# Swapping residues in an antibody against a DUF4031 protein

The surface this antibody Fv covers is a patchwork of helices, loops and a short stretch of strand, with both hydrophobic and charged side chains. It belongs to a DUF4031 domain-containing protein from Burkholderiaceae.

Target sequence: MTVYVDDMYRHPIGEFKTKSGRVYKMSYLIADTTEELLAMVREIGINPKWIQRPGTRDEHFDIAISKRAAAIAAGAIPITYRQCGAMNKRRKVTGSLGEPGDAIEWLEQFIASRRGSRAADRHRDGRTPDEFPEAR

Starting antibody: VH: QVQLVQSGAEVKKPGASVKVSCKASGYTFTEDGIHWVRQAPGQGLEWVGWILAVEGVTFYAQKFRGRVTMTRDTSISTAYMELSRLRSDDTAVYYCARQPMSDSVWILEYWGRGTLVTVSS VL: QAVLTQPPSVSGAPGQRVTISCTGSSSNIGGGVSVHWYQQLPGTAPKLLIYGNKKRPSGVPDRFSGSKSGTSASLAITGLQAEDEADYYCQSREKGKRIVVFGGGTQLTVL

The two are predicted to dock like this:
């Protein structure tokens, strides 16, 4: 079982407001497979219907701090929110979350690769008047 | 500067319990985990377990389950390891080590100096 | 019996290059889990030497380097110096678990 829970709750992006103005601190719960994710939420007492973006690169649950502790006790691996974001991007590109420990390095290399490719594409395509007349 | 200050050496008889403390400073204690690692004389490193400071959630090596309890007091930034039903082969230096929840996962970056626990009749 | 296998000892003369192997399995290193290395000088606590397979913390000289391939990792020390005489431990994690695993340690002797 490979289930991960991040530390988004420590950061402003992890704050969610209710209609009454009450603020809750939440974290992402993700897994290698939907089956593993659903098994975890059932074990820690979260209704599976609250799954976000099922079957996509962004598939997750938002869980409160108390449920984060329960998830970790039940087998979830704690990660940082930056690792979580990098792992989700890696899943989109390669099909796999992979290990947290190299996720940020992978993302940096992926971004650098796109900058190199984009720069090469821009150099080849240039701003020739005959190819992009409306871009002016 | 990160520091982990451990309690002093202990001498115990078989069957007793020992509680080692690890006081942290120089970082936000509640953001990280604390590992306990022991080293018997002339032997290698042996992982005992881990506690997450904010959640208080613990994970123990199978060998120590049922004999070890790890706790913390966040108000004084201190982690504790208690080992019960001591045997002579529990004689070791017990280290605490900080696991930062930074972009490097599962490293033991900063270590205490260790606490010698001697178990003898 | 350590989960990760290291040679019990290695030796080298000053200025030479030595390597220390760390062999795991598909359930740790072979599963893509990172490897970290610790140096333990006599009578002291371990100190982080290499993390994330190959990264050096501040203050660690570049003559220490790490690599990983397949189910194994390697620590290389070039320009061997007398103060490098120490015990060296590799560390990883069981894939998908919160269980830390250490190598058995390697005693490096500088001749």
């Amino acid at each position: 079982m490979t289930v991960y829970v991040d530390d988004m709750y420590r950061h402003p992006i992890g704050e969610f407001k209710t209609k009454s103005g009450r603020v809750y601190k939440m974290s992402y719960l993700i897994a290698d497979t939907t089956e593993e994710l659903l098994a975890m939420v059932r074990e820690i007492g979260i209704n599976p219907k609250w799954i976000q973006r099922p079957g996509t690169r962004d598939e997750h649950f938002d869980i409160a701090i108390s449920k984060r502790a329960a998830a970790i006790a039940a087998g979830a691996i704690p990660i940082t929110y930056r690792q979580c974001g990098a792992m989700n991007k890696r899943r989109k590109v390669t099909g796999s979350l992979g290990e947290p420990g190299d996720a940020i390095e992978w993302l940096e290399q992926f971004i650098a690769s796109r900058r190199g490719s984009r720069a090469a594409d821009r150099h080849r395509d240039g701003r020739t008047p005959d190819e992009f007349p409306e871009a002016r | 500067q990160v520091q982990l200050v451990q309690s002093g050496a202990e001498v115990k008889k078989p069957g007793a319990s020992v509680k080692v403390s690890c006081k942290a400073s120089g970082y936000t204690f509640t953001e990280d985990g604390i590992h306990w690692v022991r080293q018997a004389p002339g032997q290698g490193l042996e992982w005992v377990g881990w506690i997450l400071a904010v959640e208080g959630v613990t994970f123990y090596a199978q060998k120590f389950r049922g004999r070890v309890t790890m706790t913390r007091d966040t108000s004084i930034s201190t982690a504790y390891m208690e080992l019960s039903r001591l045997r002579s082969d529990d004689t070791a230096v017990y280290y605490c080590a900080r696991q930062p929840m930074s972009d490097s996962v599962w490293i033991l970056e900063y270590w205490g100096r260790g606490t010698l626990v001697t178990v003898s009749s | 019996q350590a989960v990760l296998t290291q040679p019990p000892s290695v030796s080298g003369a000053p200025g030479q290059r030595v390597t220390i192997s760390c062999t795991g399995s598909s359930s740790n290193i072979g599963g893509g889990v990172s490897v970290h290395w610790y140096q333990q000088l006599p009578g002291t606590a371990p100190k982080l030497l290499i993390y994330g397979n190959k990264k050096r913390p501040s203050g660690v000289p570049d003559r220490f380097s790490g690599s990983k391939s397949g189910t194994s990792a390697s620590l290389a020390i070039t320009g061997l110096q007398a103060e490098d005489e120490a015990d060296y431990y590799c560390q990883s994690r069981e894939k998908g678990k919160r269980i830390v695993v250490f190598g058995g340690g390697t005693q490096l002797t500088v001749l």

Every structure and binding outcome here is a computer prediction, not a measurement. H: and L: mark the antibody's heavy and light chains, each numbered sequentially, and residues without a prefix are the target's. Each mutant is built from and compared with the incumbent, the best design so far.

## L:G31T and L:G32D

If L:G31T and L:G32D were made, would binding suffer? Yes, it is predicted to. Replacing two glycines probably restricts the backbone of CDR-L1, but neither the start nor this mutant can be placed reliably on the target, so contacts offer no explanation.

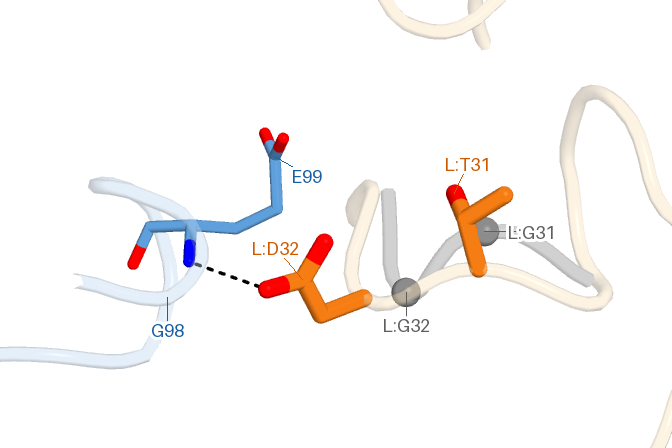
L:G31T and L:G32D near G98 and E99, with old side chains gray, new ones orange and target residues blue. Only one of the repeated predictions is pictured each time, with dashes for its possible hydrogen bonds; the discussion ignores those that don't recur across predictions.

## H:M101R and L:K55S

Would you expect H:M101R with L:K55S to destabilise the complex? Yes, it is likely destabilised. CDR-H3 trades a hydrophobic side chain for a positive charge, while CDR-L2 loses a charge. The pose remains uncertain, and neither swap can be singled out.

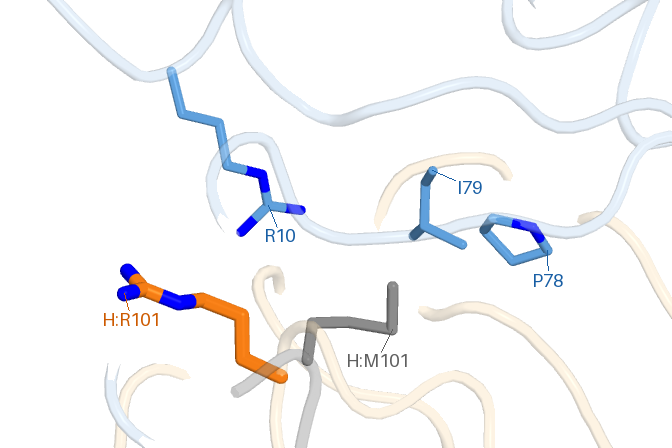
H:M101R with the target's R10, P78 and I79.

## H:T30V, H:L52T and L:G32L

Do H:T30V, H:L52T and L:G32L make this a weaker binder? Yes, weaker in the prediction. CDR-H1 loses a hydroxyl, CDR-H2 gains one, and CDR-L1 takes on bulk. Without a dependable pose, the cause stays open.

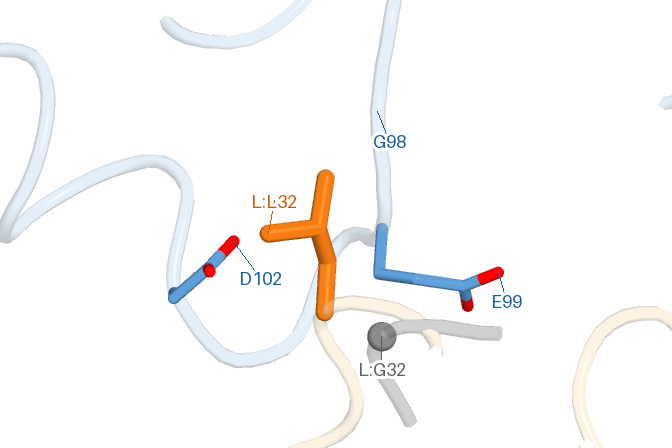
L:G32L with the target's G98, E99 and D102.

## H:L52Y and H:E55L

Which way do H:L52Y and H:E55L shift affinity? Downward; affinity likely drops. CDR-H2 gains an aromatic ring and loses a negative charge. Either could matter, but the structures are too uncertain to say.

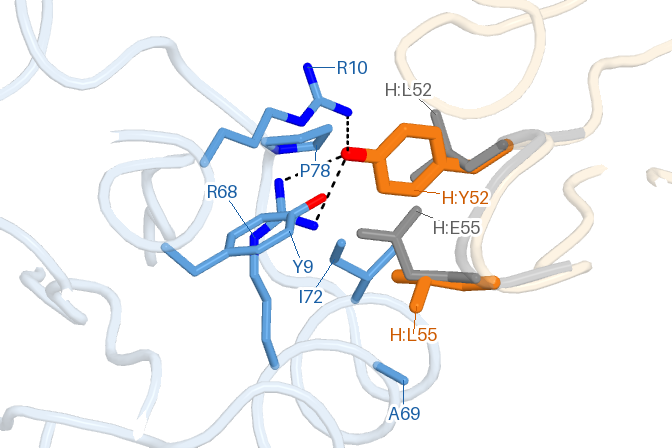
H:L52Y and H:E55L with target residues including R68, A69 and I72.

## H:E55D

Would binding suffer with H:E55D alone? Yes, modelled binding suffers. Aspartate keeps the charge in CDR-H2 but is one carbon shorter. That suggests reach matters here, although no trustworthy contacts confirm it.

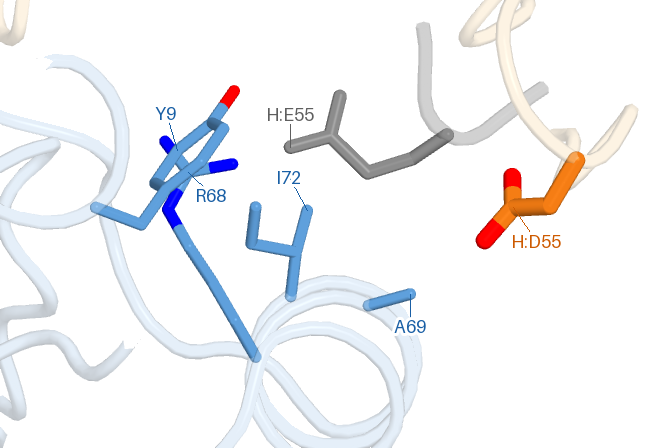
H:E55D with the target's Y9, R68, A69 and I72.

## L:R93K

Would you expect L:R93K to destabilise the complex? Yes, it is likely less stable. This CDR-L3 position stays positive, so arginine's length or its broad hydrogen-bonding tip may be what counts. The pose is still unresolved.

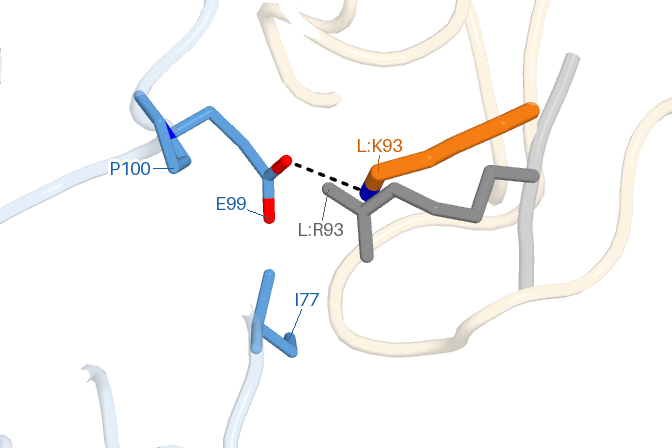
L:R93K with the target's I77, E99 and P100.

## H:F59Y, H:S104D and L:G96R

Do H:F59Y, H:S104D and L:G96R weaken the binder? Yes, it is computed to be weaker. The swaps add a hydroxyl to CDR-H2, an acid to CDR-H3 and a long basic side chain to CDR-L3. Their effects cannot be separated or traced to contacts.

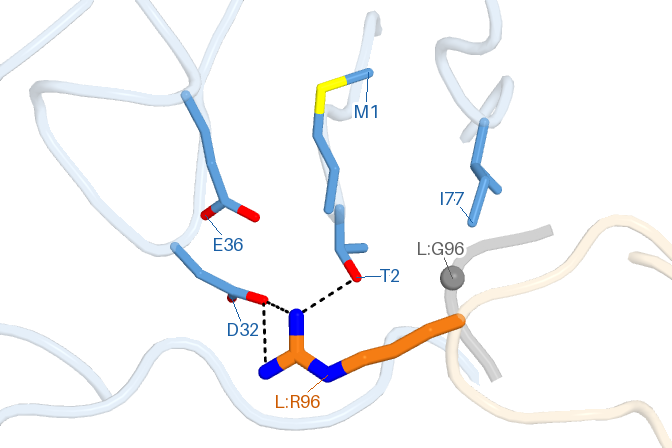
L:G96R with target residues including M1, T2 and I77.

## L:K97R

In which direction does L:K97R move affinity? Neither; it is likely about unchanged. This CDR-L3 position seems to accept either basic side chain, though the antibody's placement remains doubtful. The swap is not kept.

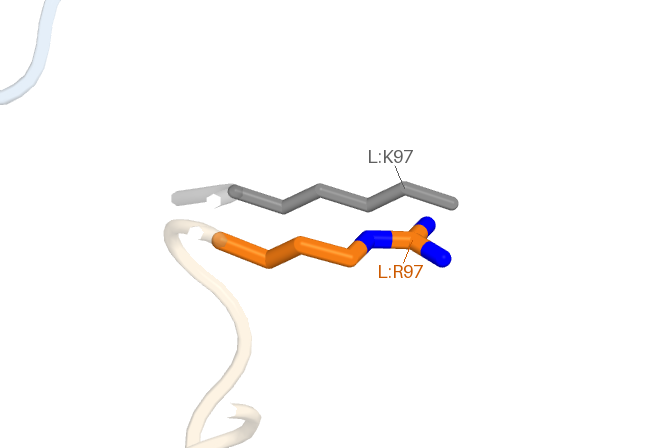
L:K97R, with no target residue near enough to draw.

## L:V33K

If L:V33K were made, would binding suffer? Yes, it is expected to. A compact hydrophobic residue in CDR-L1 becomes long and charged, which may suit its surroundings poorly, but no reliable pose shows how. The start remains the incumbent.

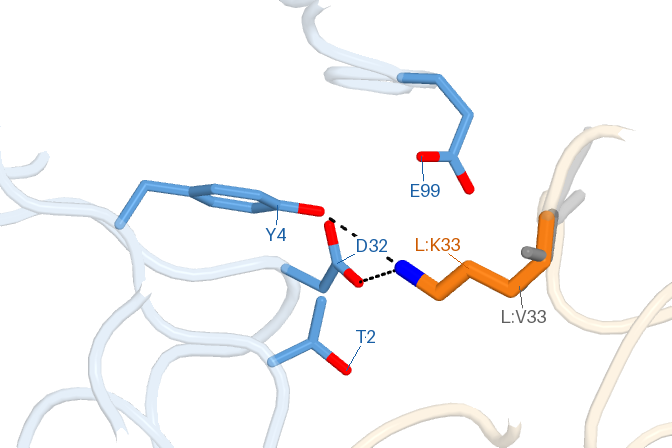
L:V33K, with the old binder laid onto the new pose, near the target's T2, Y4, D32 and E99.

## L:R98Q

Would you expect L:R98Q to destabilise the complex? No, the complex is likely stabilised, and by a large margin. Where the incumbent has no settled pose, this mutant has one: L:Q98 in CDR-L3 hydrogen-bonds to the backbone of A76 and rests against I77 on the strand. A neutral amide suits exposed backbone, and arginine may be too long or too charged for this spot. The mutant becomes the incumbent.

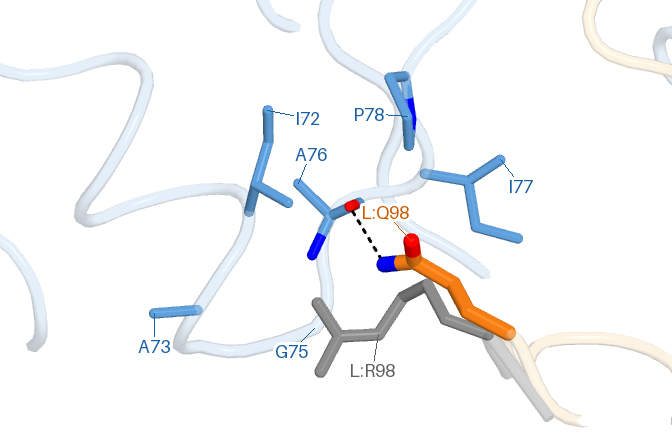
L:R98Q with target residues including G75, A76 and I77.

## H:V54L and L:Q98N

Which way do H:V54L and L:Q98N shift affinity? Upward; affinity likely rises. The shorter L:N98 keeps the hydrogen bond to the A76 backbone, though here it loses the packing against I77. In CDR-H2, H:V54 grazes R10, whereas H:L54 grazes Y9. These contacts do not clearly explain the gain, and both swaps are carried forward.

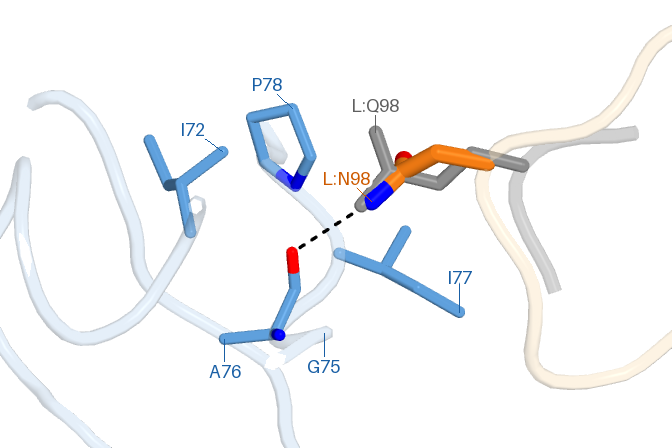
L:Q98N with target residues including A76, I77 and P78.

## H:V57I, H:S102N and L:K95H

If H:V57I, H:S102N and L:K95H were made, would binding suffer? No, it is predicted to improve. In CDR-H2, H:V57 lies against I72 and A73, and isoleucine's extra carbon extends that cover to A69, one helical turn away. In CDR-L3, L:K95 only brushes E99, while L:H95 packs against it and forms a hydrogen bond. H:N102 in CDR-H3 stays peripheral, skimming Q83 as well as T80.

Wider hydrophobic contact and the new hydrogen bond may both contribute. All three swaps join the incumbent, in which L:N98 also rests against I77.

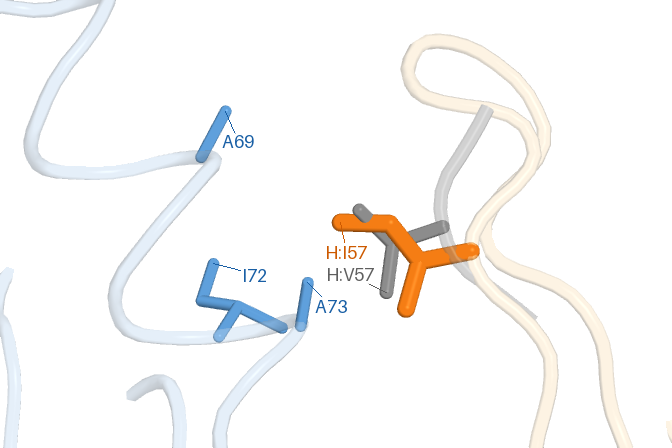
H:V57I with the target's A69, I72 and A73.

## H:E31Y, L:H95R and L:N98P

Would you expect H:E31Y, L:H95R and L:N98P to destabilise the complex? Yes, it is likely destabilised severely. Proline has no hydrogen-bond donor, and L:P98 gives up both A76 and I77 for a faint touch on G75. L:R95 loses histidine's hydrogen bond and hardly meets E99, despite the complementary charge.

In CDR-H1, H:Y31 turns a glancing contact with R10 into packing and a hydrogen bond from its own backbone, and H:L54 settles against Y9. The light-chain losses appear to outweigh those gains, and the incumbent stays.

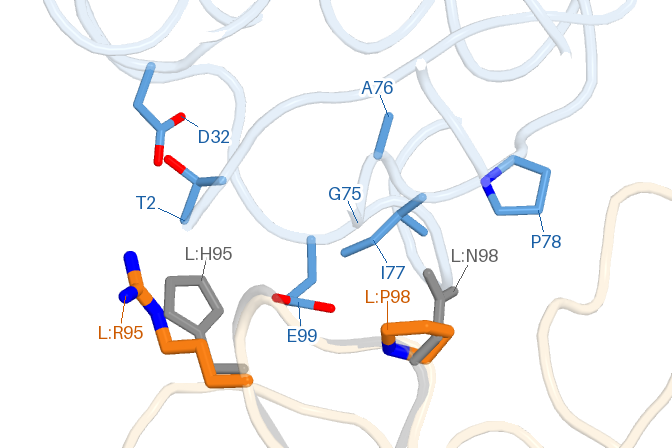
L:H95R and L:N98P with target residues including G75, A76, I77 and E99.

## H:I57V and L:N98Q

Do H:I57V and L:N98Q make this a weaker binder? Yes, predicted binding is weaker. H:V57 keeps I72 and A73 but no longer reaches A69. L:Q98 retains A76 and I77 and adds a hydrogen bond to the backbone of I72, while elsewhere H:D103 stops packing against R82. The extra bond apparently fails to repay the lost packing, though neither reversal is tested alone. Neither is kept.

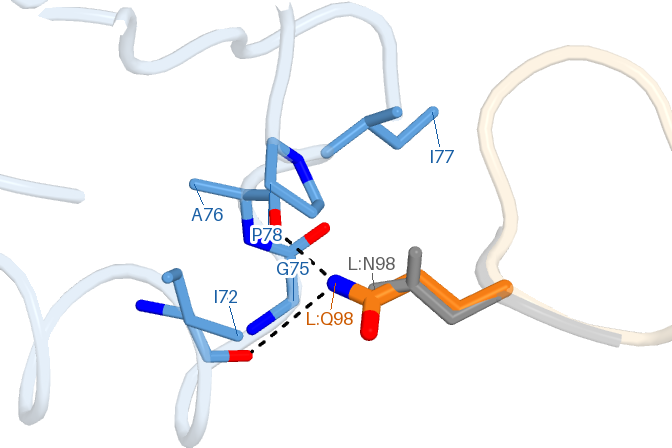
L:N98Q with target residues including I72, A76 and I77.

## H:D103E and L:G96A

In which direction do H:D103E and L:G96A move affinity? Downward; it likely drops steeply. H:D103 in CDR-H3 forms a salt bridge with R82, hydrogen-bonds to T80, packs against R82 and I104, and bonds to Q83 through its own backbone. H:E103 holds no lasting contact, which suggests that one extra carbon puts the acid out of register.

L:A96 packs against M1 and T2, where glycine only skims the surface. The lost heavy-chain network is the likelier cause, but alanine may contribute. The incumbent stands.

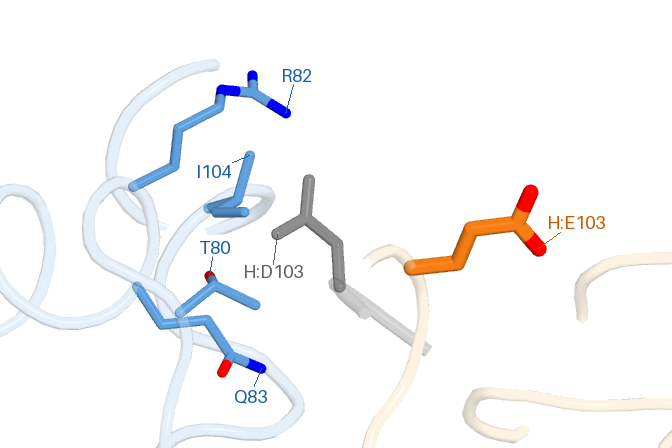
H:D103E with the target's T80, R82, Q83 and I104.

## H:V105L and H:W106F

If H:V105L and H:W106F were made, would binding suffer? Yes, in the model it does. H:W106 lies across I77 and P78, whereas the smaller phenylalanine finds no stable contact. H:L105 packs against G101 in place of valine's light touch on Q83. Nearby, H:D103 loses its hydrogen bond to T80 and both its salt bridge and packing with R82, so the pair may reshape CDR-H3. Both swaps are dropped.

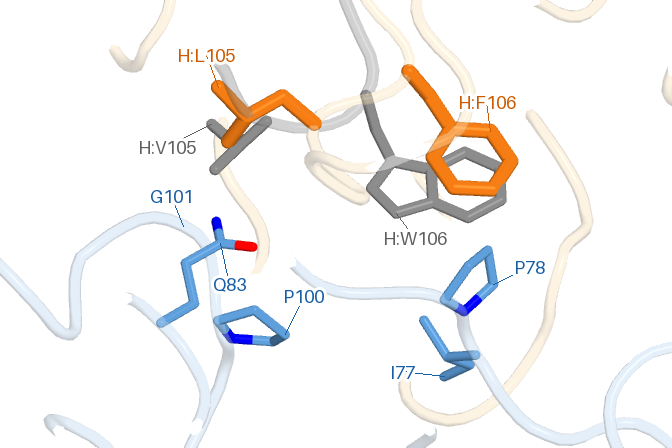
H:V105L and H:W106F with target residues including I77, P78, Q83 and G101.

## What does this target want from a binder?

The best design overall carries H:V54L, H:V57I, H:S102N, L:K95H and L:R98N. It has a confidently modelled interface and is predicted to bind far better than the start.

Final antibody: VH: QVQLVQSGAEVKKPGASVKVSCKASGYTFTEDGIHWVRQAPGQGLEWVGWILALEGITFYAQKFRGRVTMTRDTSISTAYMELSRLRSDDTAVYYCARQPMNDSVWILEYWGRGTLVTVSS VL: QAVLTQPPSVSGAPGQRVTISCTGSSSNIGGGVSVHWYQQLPGTAPKLLIYGNKKRPSGVPDRFSGSKSGTSASLAITGLQAEDEADYYCQSREHGKNIVVFGGGTQLTVL

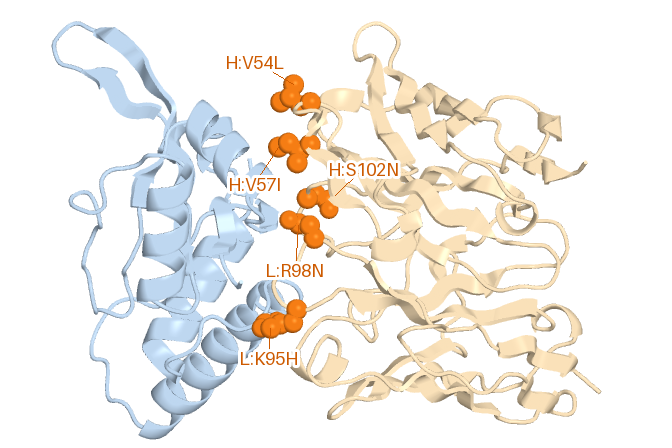
The whole final complex, with the target pale blue, the binder pale orange and side chains that differ from the start as orange spheres.

The predictions favour hydrophobic cover for the helix and strand. H:L52, H:I57 and H:F59 gather around I72, while H:M101 meets P78 and the broad ring of H:W106 spans I77 and P78. Beside them, the A76 backbone calls for a neutral amide at L:98. Replacing arginine there with glutamine is the only gain traced to a single swap, and the best design uses asparagine.

Around this patch, shape seems to matter as well as charge: a short aspartate at H:103 for T80 and R82, a longer glutamate at H:55 for R68, and arginine at L:93 for E99. L:H95 and L:V33 also hold E99, and L:K54 pairs with E105.

The predictions argue against lysine at L:33 or L:93, aspartate at H:55 and arginine at L:98. Proline at L:98, glutamate at H:103 and phenylalanine at H:106 also look unfavourable, though each is tried only alongside other swaps. At this interface, even a conservative swap can cost predicted binding.